The target is a CUB domain of the cubilin homolog from Drosophila melanogaster.

Target sequence: CGGQFYNTEGIFSNPFYPNNVRNNSECQWIVRVPSNNVVFLTFEVFNLGSKTTCHTDYLQILEQDATGEEREMRRFCGEDNPKYYKSRRSQVLVRFHKTVNYDGIGWVIRFAGV

Starting binder sequence: GIIKKKIKINKIRAKRGKKILKPLQKEARKIKKKIHKDPDSEELIEELINTNKKMFPAEQTIVRSEQQIKKLRKKLGGTTGITIINNH

All structures and binding outcomes described here come from prediction, and none has been measured.

## Variant 1

The binder receives arginine in place of Lys32, leucine in place of Ile45, threonine in place of Asn86 and alanine in place of Asn87. Versus the starting design, this variant is predicted to bind about equally well. In the first helix, Arg32 preserves the salt bridge to the target's Glu9. In the second, Leu45 still meets target Phe40 but loses Tyr84. The pose shifts and positions 86 and 87 give up their hydrogen bonds, apparently at little net cost. The starting design remains the current lead.

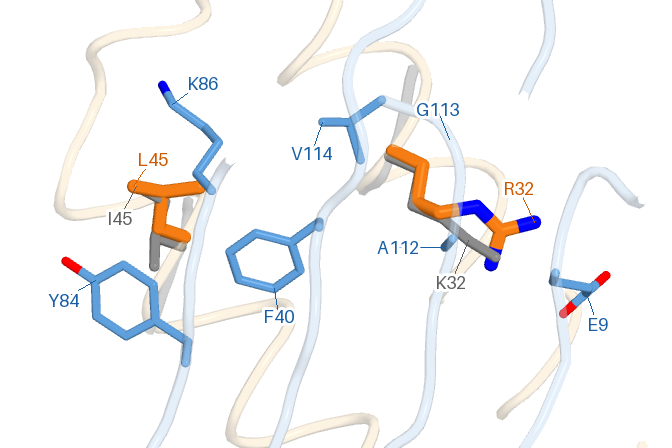
Arginine in place of Lys32 and leucine in place of Ile45 near target Glu9, Phe40 and Tyr84, with old side chains gray, new ones orange and target residues blue. Throughout, dashed lines are the polar contacts of just the one model drawn; the text follows the consensus of the predictions, so the two can differ.

## Variant 2

With leucine in place of both Val63 and Ile85, predicted engagement of the target intensifies. Position 63 has no stable contact before or after, while position 85 loses its packing against target Phe5, Asn7 and Phe111. In the shifted pose, the binder's His36 gains a hydrogen bond to the backbone of target Val114. That bond may help, although the contacts do not show how either leucine contributes. This variant becomes the current lead.

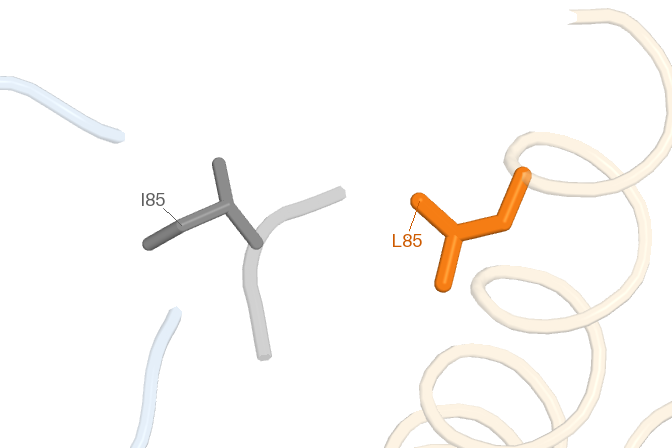
Leucine in place of Ile85, with the old binder laid onto the new pose and no target residue close enough to draw.

## Variant 3

Tyrosine in place of the binder's Ile84, with aspartate in place of Asn87, makes for an essentially unchanged binder in the prediction. Both positions lie near the C-terminus, and neither holds on to the target in the current lead or the variant, which probably explains their tolerance. Neither substitution is retained.

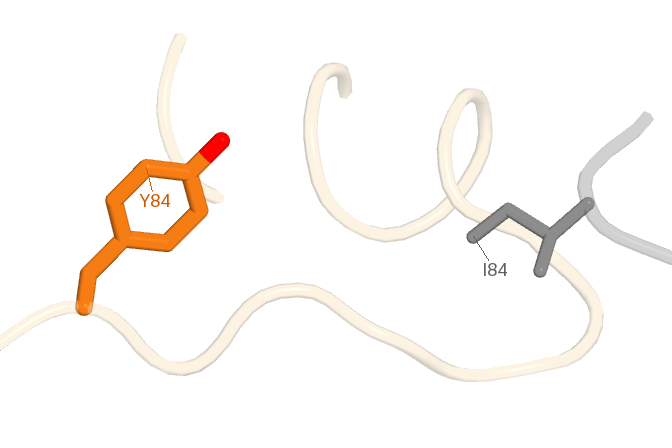
Tyrosine in place of Ile84, with the old binder laid onto the new pose and no target residue within drawing range.

## Variant 4

Tyrosine in place of His36, glycine in place of Pro39, and glutamine in place of both Phe56 and Glu59 are together predicted to be highly detrimental to binding. No reliable complex emerges. In the current lead, His36 hydrogen-bonds to target Asn37 and Val114, the backbone of loop residue Pro39 bonds to Lys86, Phe56 rests on Glu44, Val45 and Val108, and Glu59 pairs with Arg110. With all these disturbed at once, the cause cannot be assigned.

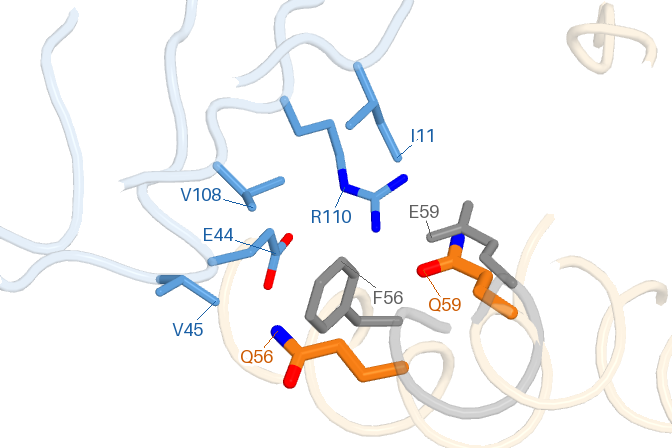
Glutamine in place of Phe56 and Glu59, laid onto the earlier pose beside target Glu44, Val45, Val108 and Arg110.

## Variant 5

This variant has glutamine in place of His36 and Met55, leucine in place of Ile45 and lysine in place of Gly77. Versus the current lead, it is probably a much weaker binder. Gln36 stays against target Val114 but lacks the histidine's hydrogen bonds, and Leu45 again loses target Tyr84. Position 55 still only grazes Arg110, and position 77 remains without lasting contact. The missing hydrogen bonds are a plausible cause.

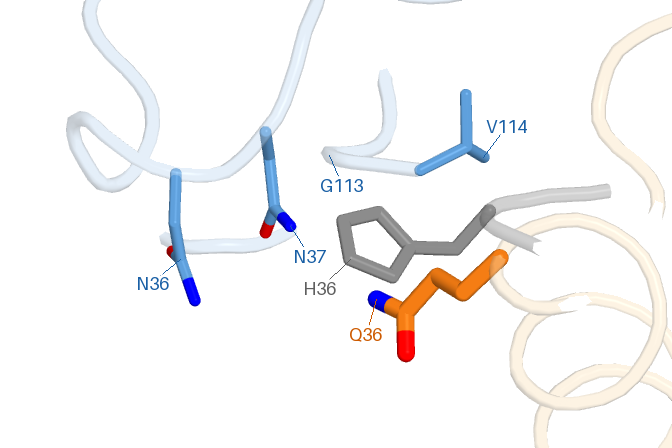
Glutamine in place of His36, near target Asn37 and Val114.

## Variant 6

With tyrosine in place of Leu48, glutamine in place of Asn52, leucine in place of Phe56 and tryptophan in place of Glu59, predicted engagement wanes sharply. The binder can no longer be placed with confidence. These residues line one face of the second helix, where Leu48 covers target Phe40 and Asn52 hydrogen-bonds to Thr42 while lying against Arg110. Larger side chains may crowd this face, and tryptophan cannot form the glutamate's salt bridge.

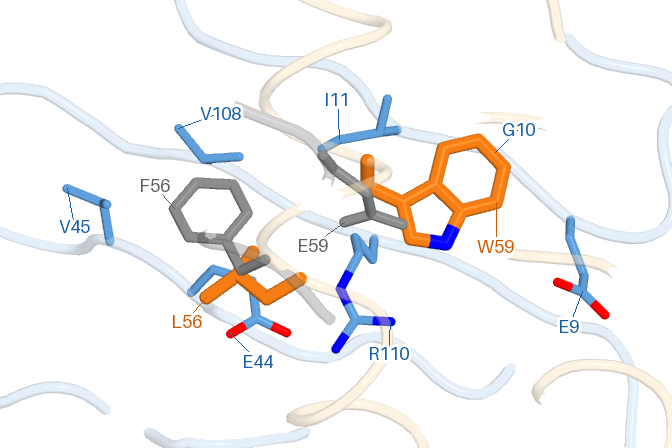
Leucine in place of Phe56 and tryptophan in place of Glu59, with target Ile11, Glu44, Val108 and Arg110.

## Variant 7

Leucine in place of Ile49 and Phe56, isoleucine in place of Lys53 and lysine in place of Glu59 make for a far worse predicted binder. Its position on the target is unresolved. In the current lead, Ile49 lies on target Phe40 and Tyr84, and Lys53 only brushes Glu44. Lys59 would bring a positive charge toward Arg110, and Leu56 offers less surface than an aromatic ring, so either could contribute.

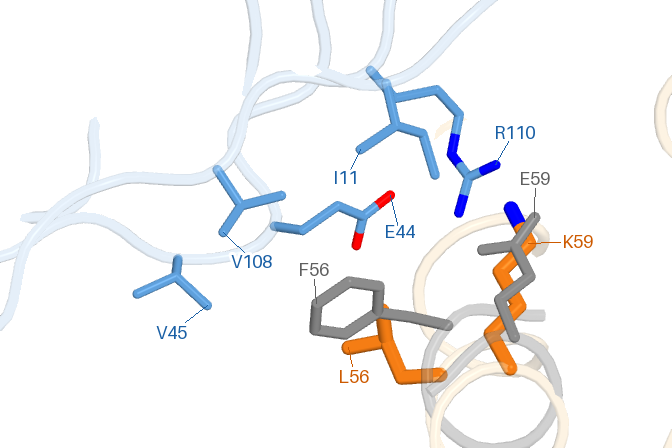
Leucine in place of Phe56 and lysine in place of Glu59, laid onto the earlier pose near target Glu44, Val108 and Arg110.

## Variant 8

Applied together, tyrosine in place of Lys32 and Ile49, leucine in place of Ile35 and isoleucine in place of Leu48 are predicted to be severely detrimental. Tyr32 still packs against target Ala112 and Val114 but loses the salt bridge to Glu9, which the binder's Arg29 takes up in a shifted pose. Leu35 moves from Val114 to Phe40, Ile48 stays on Phe40, and Tyr49 leaves Phe40 and Tyr84 for Lys83. The hydrophobic side chains seem to fit less well in this arrangement.

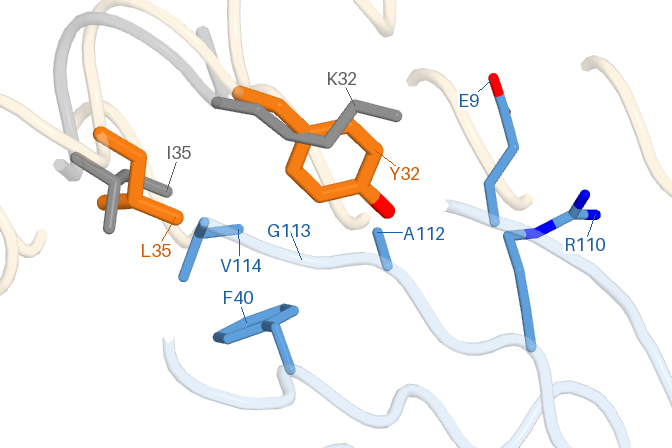
Tyrosine in place of Lys32 and leucine in place of Ile35, with target Glu9, Phe40, Ala112 and Val114.

## Variant 9

With glutamine in place of His36 and Met55 alone, the variant is probably much weaker than the current lead. This pair therefore suffices for a loss like that of variant 5. Position 55 keeps its marginal contact with target Arg110, whereas position 36 again loses its hydrogen bonds to Asn37 and Val114. Histidine's ring may orient its polar atoms better than flexible glutamine can, though the two substitutions are not separated.

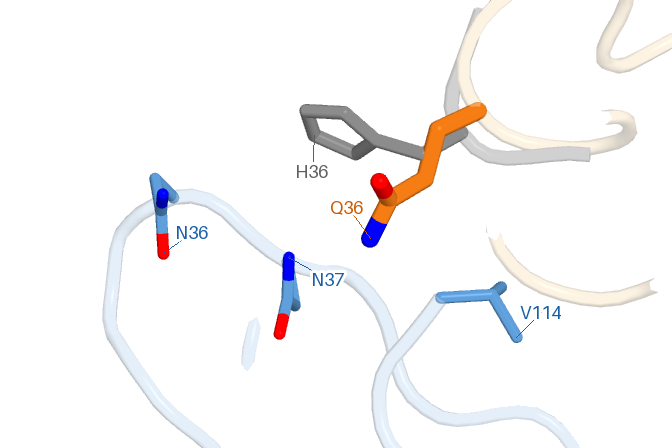
Glutamine in place of His36, beside target Asn36, Asn37 and Val114.

## Variant 10

With phenylalanine in place of Ile45 and glutamate in place of Leu48, modelled engagement falls steeply. No dependable binding arrangement is found. Both original residues pack against target Phe40, and Ile45 also reaches Tyr84. Burying a carboxylate against an aromatic face would be costly, and phenylalanine may be too bulky beside it.

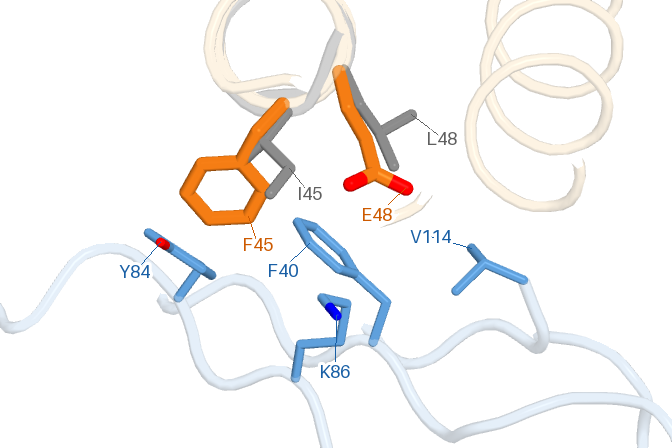
Phenylalanine in place of Ile45 and glutamate in place of Leu48, laid onto the earlier pose at target Phe40 and Tyr84.

## Variant 11

Valine in place of Ile45, alanine in place of Leu48, glutamine in place of Met55 and aspartate in place of Glu59 make for a much worse binder in the prediction. Val45 and Ala48 keep their aromatic partners, Gln55 hydrogen-bonds to target Arg110, and Asp59 preserves the salt bridge while touching Ile11. Elsewhere, the binder's Asp40 loses its salt bridge to target Lys86, and Arg29 replaces Lys32 as the partner of Glu9. The smaller side chains may cover Phe40 too thinly.

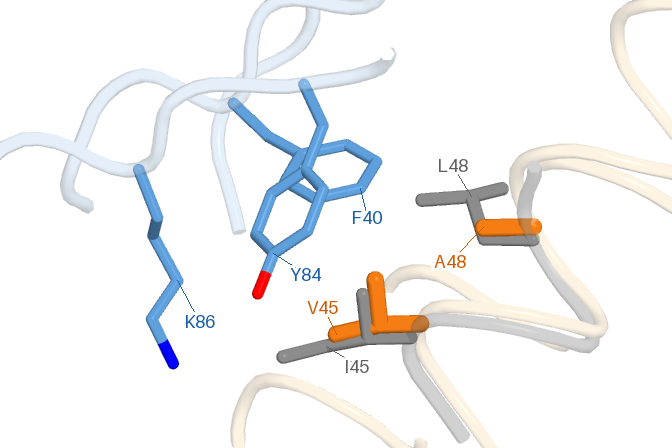
Valine in place of Ile45 and alanine in place of Leu48, with target Phe40, Tyr84 and Lys86.

## Variant 12

Leucine in place of Ile49, tyrosine in place of Ala58 and Ile84, and glutamate in place of Ile82 are together predicted to be beneficial for binding. Leu49 keeps target Phe40 and Tyr84 and additionally reaches Thr42, while the other positions make no persistent contact before or after. Leucine branches farther from the backbone and may fill this site better, although it is not tested alone and also appears in the weak variant 7. All four substitutions pass into the current lead.

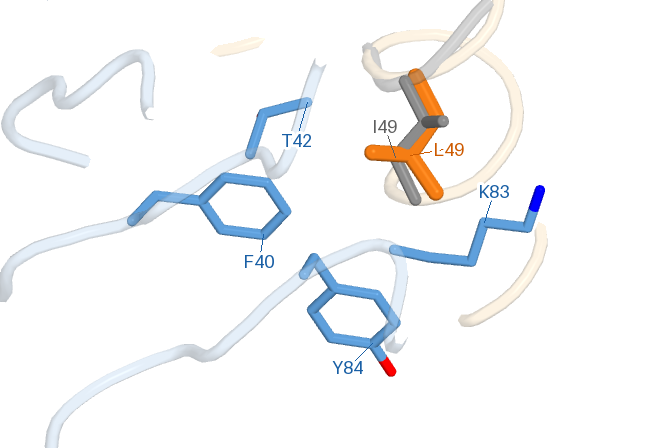
Leucine in place of Ile49, with target Phe40, Thr42 and Tyr84.

## Variant 13

With aspartate in place of Gln60 and asparagine in place of Thr83, the variant is probably weaker than the current lead. Both positions were previously free of stable contacts. Asp60 now hydrogen-bonds to target Tyr17, and Asn83 skims the stretch around Ser13 and Phe16. However, the pose shifts and Leu49 loses Thr42, suggesting that peripheral gains come at the expense of the central fit.

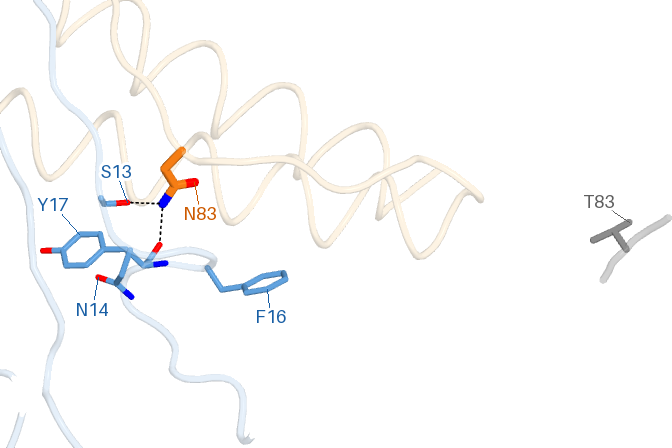
Asparagine in place of Thr83, with the old binder laid onto the new pose near target Ser13, Asn14, Phe16 and Tyr17.

## Variant 14

With leucine in place of Ile45 and tyrosine in place of Glu59, predicted engagement drops markedly. The complex has no well-defined geometry. Leu45 was tolerated in variant 1, albeit in another background, so suspicion falls more on Tyr59, which is bulky and cannot balance the charge of target Arg110.

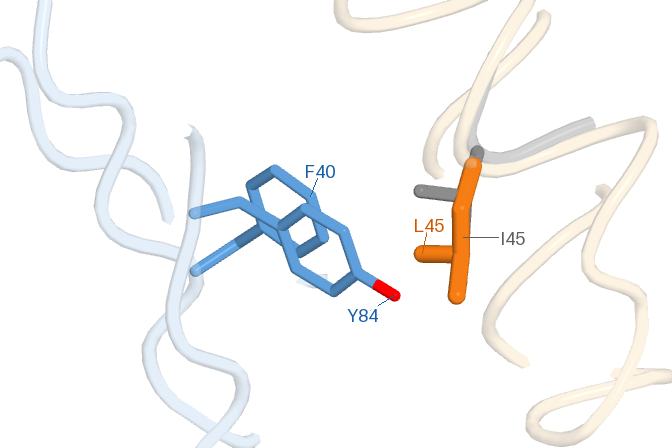
Leucine in place of Ile45, with target Phe40 and Tyr84.

## Variant 15

Methionine in place of Ile35 and glutamine in place of Glu59 make for a worse predicted binder. Gln59 touches target Ile11 but reduces the salt bridge with Arg110 to a hydrogen bond. Met35 trades Val114 for Phe40, and the neighbouring His36 loses its bond to target Asn37. Either disturbance could account for the decline.

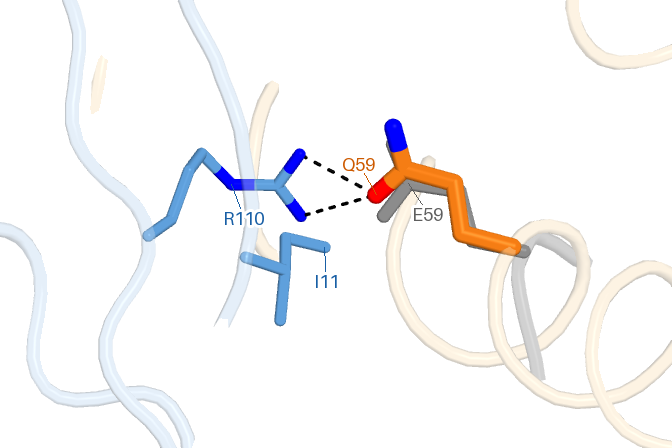
Glutamine in place of Glu59, with target Ile11 and Arg110.

## Variant 16

Serine in place of Lys32, isoleucine in place of Pro39, alanine in place of Met55 and arginine in place of Glu59 are predicted to be strongly detrimental. Ser32 loses the salt bridge to target Glu9, Ile39 keeps its backbone bond to Lys86, and Ala55 falls out of contact. Arg59 pairs with Glu44 but sits close to the like charge of Arg110. The binder's Asn52 also loses contacts with Arg110, and Leu49 with Phe40, suggesting that the disruption spreads along the helix.

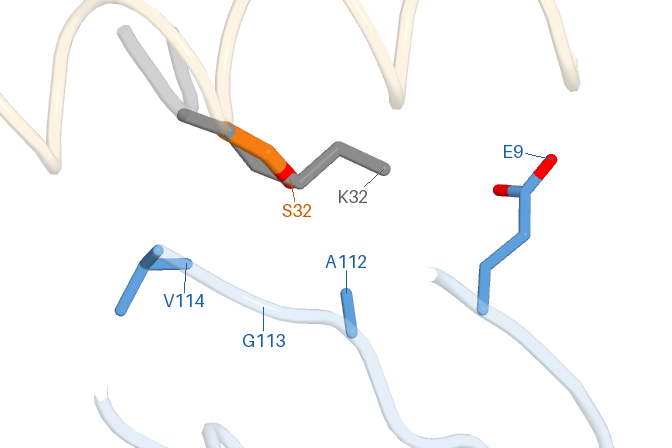
Serine in place of Lys32, with target Glu9, Ala112 and Val114.

## Variant 17

With isoleucine in place of Lys32, leucine in place of Pro39, glutamine in place of Ile45 and asparagine in place of Leu48, the variant is probably far weaker than the current lead. No credible complex is obtained. Isoleucine cannot pair with target Glu9, leucine may loosen the loop beside Lys86, and polar amides are poor partners for Phe40, so several causes are possible.

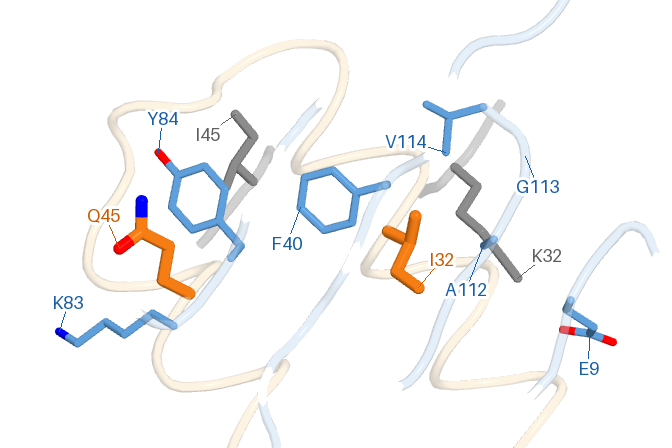
Isoleucine in place of Lys32 and glutamine in place of Ile45, with target Glu9, Phe40, Tyr84 and Val114.

## The resulting design

The best design is variant 12, which carries Leu63 and Leu85 from variant 2 together with Leu49, Tyr58, Glu82 and Tyr84. It is predicted to bind far better than the starting design, with a confidently modelled interface.

Final binder sequence: GIIKKKIKINKIRAKRGKKILKPLQKEARKIKKKIHKDPDSEELIEELLNTNKKMFPYEQTILRSEQQIKKLRKKLGGTTGETYLNNH

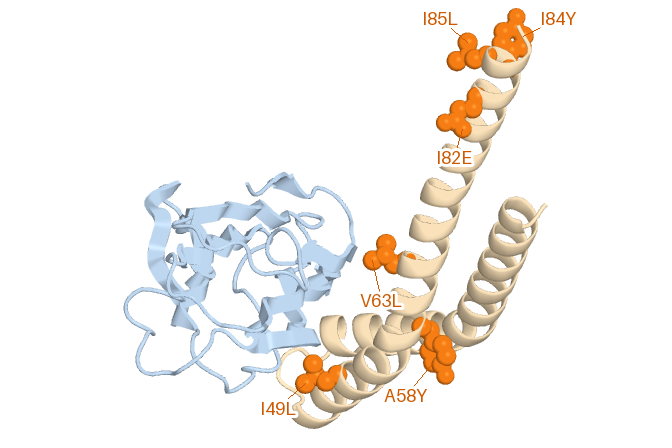
The final complex, with the target pale blue, the binder pale orange and side chains that differ from the start as orange spheres.

The predictions favor medium-sized aliphatic side chains at binder positions 45, 48 and 49, covering target Phe40 and Tyr84, with Leu49 extending to Thr42. Further along that helix, they favor Asn52 bonding to Thr42 and Arg110, the aromatic Phe56 over Glu44, Val45 and Val108, and glutamate at 59 opposite Arg110. In the first helix, the preferred arrangement is a long positive side chain at 32 for Glu9, isoleucine at 35 against Val114, and histidine at 36 bonding to Asn37 and the Val114 backbone. The binder's Pro39 and Asp40 hold target Lys86, while its C-terminal contacts appear dispensable.

Because substitutions always came in groups, the cautions are inferences. The predictions argue against polar, very small or bulky residues over Phe40, against replacing His36 or Phe56, and against removing the positive charge at 32 or the negative charge at 59.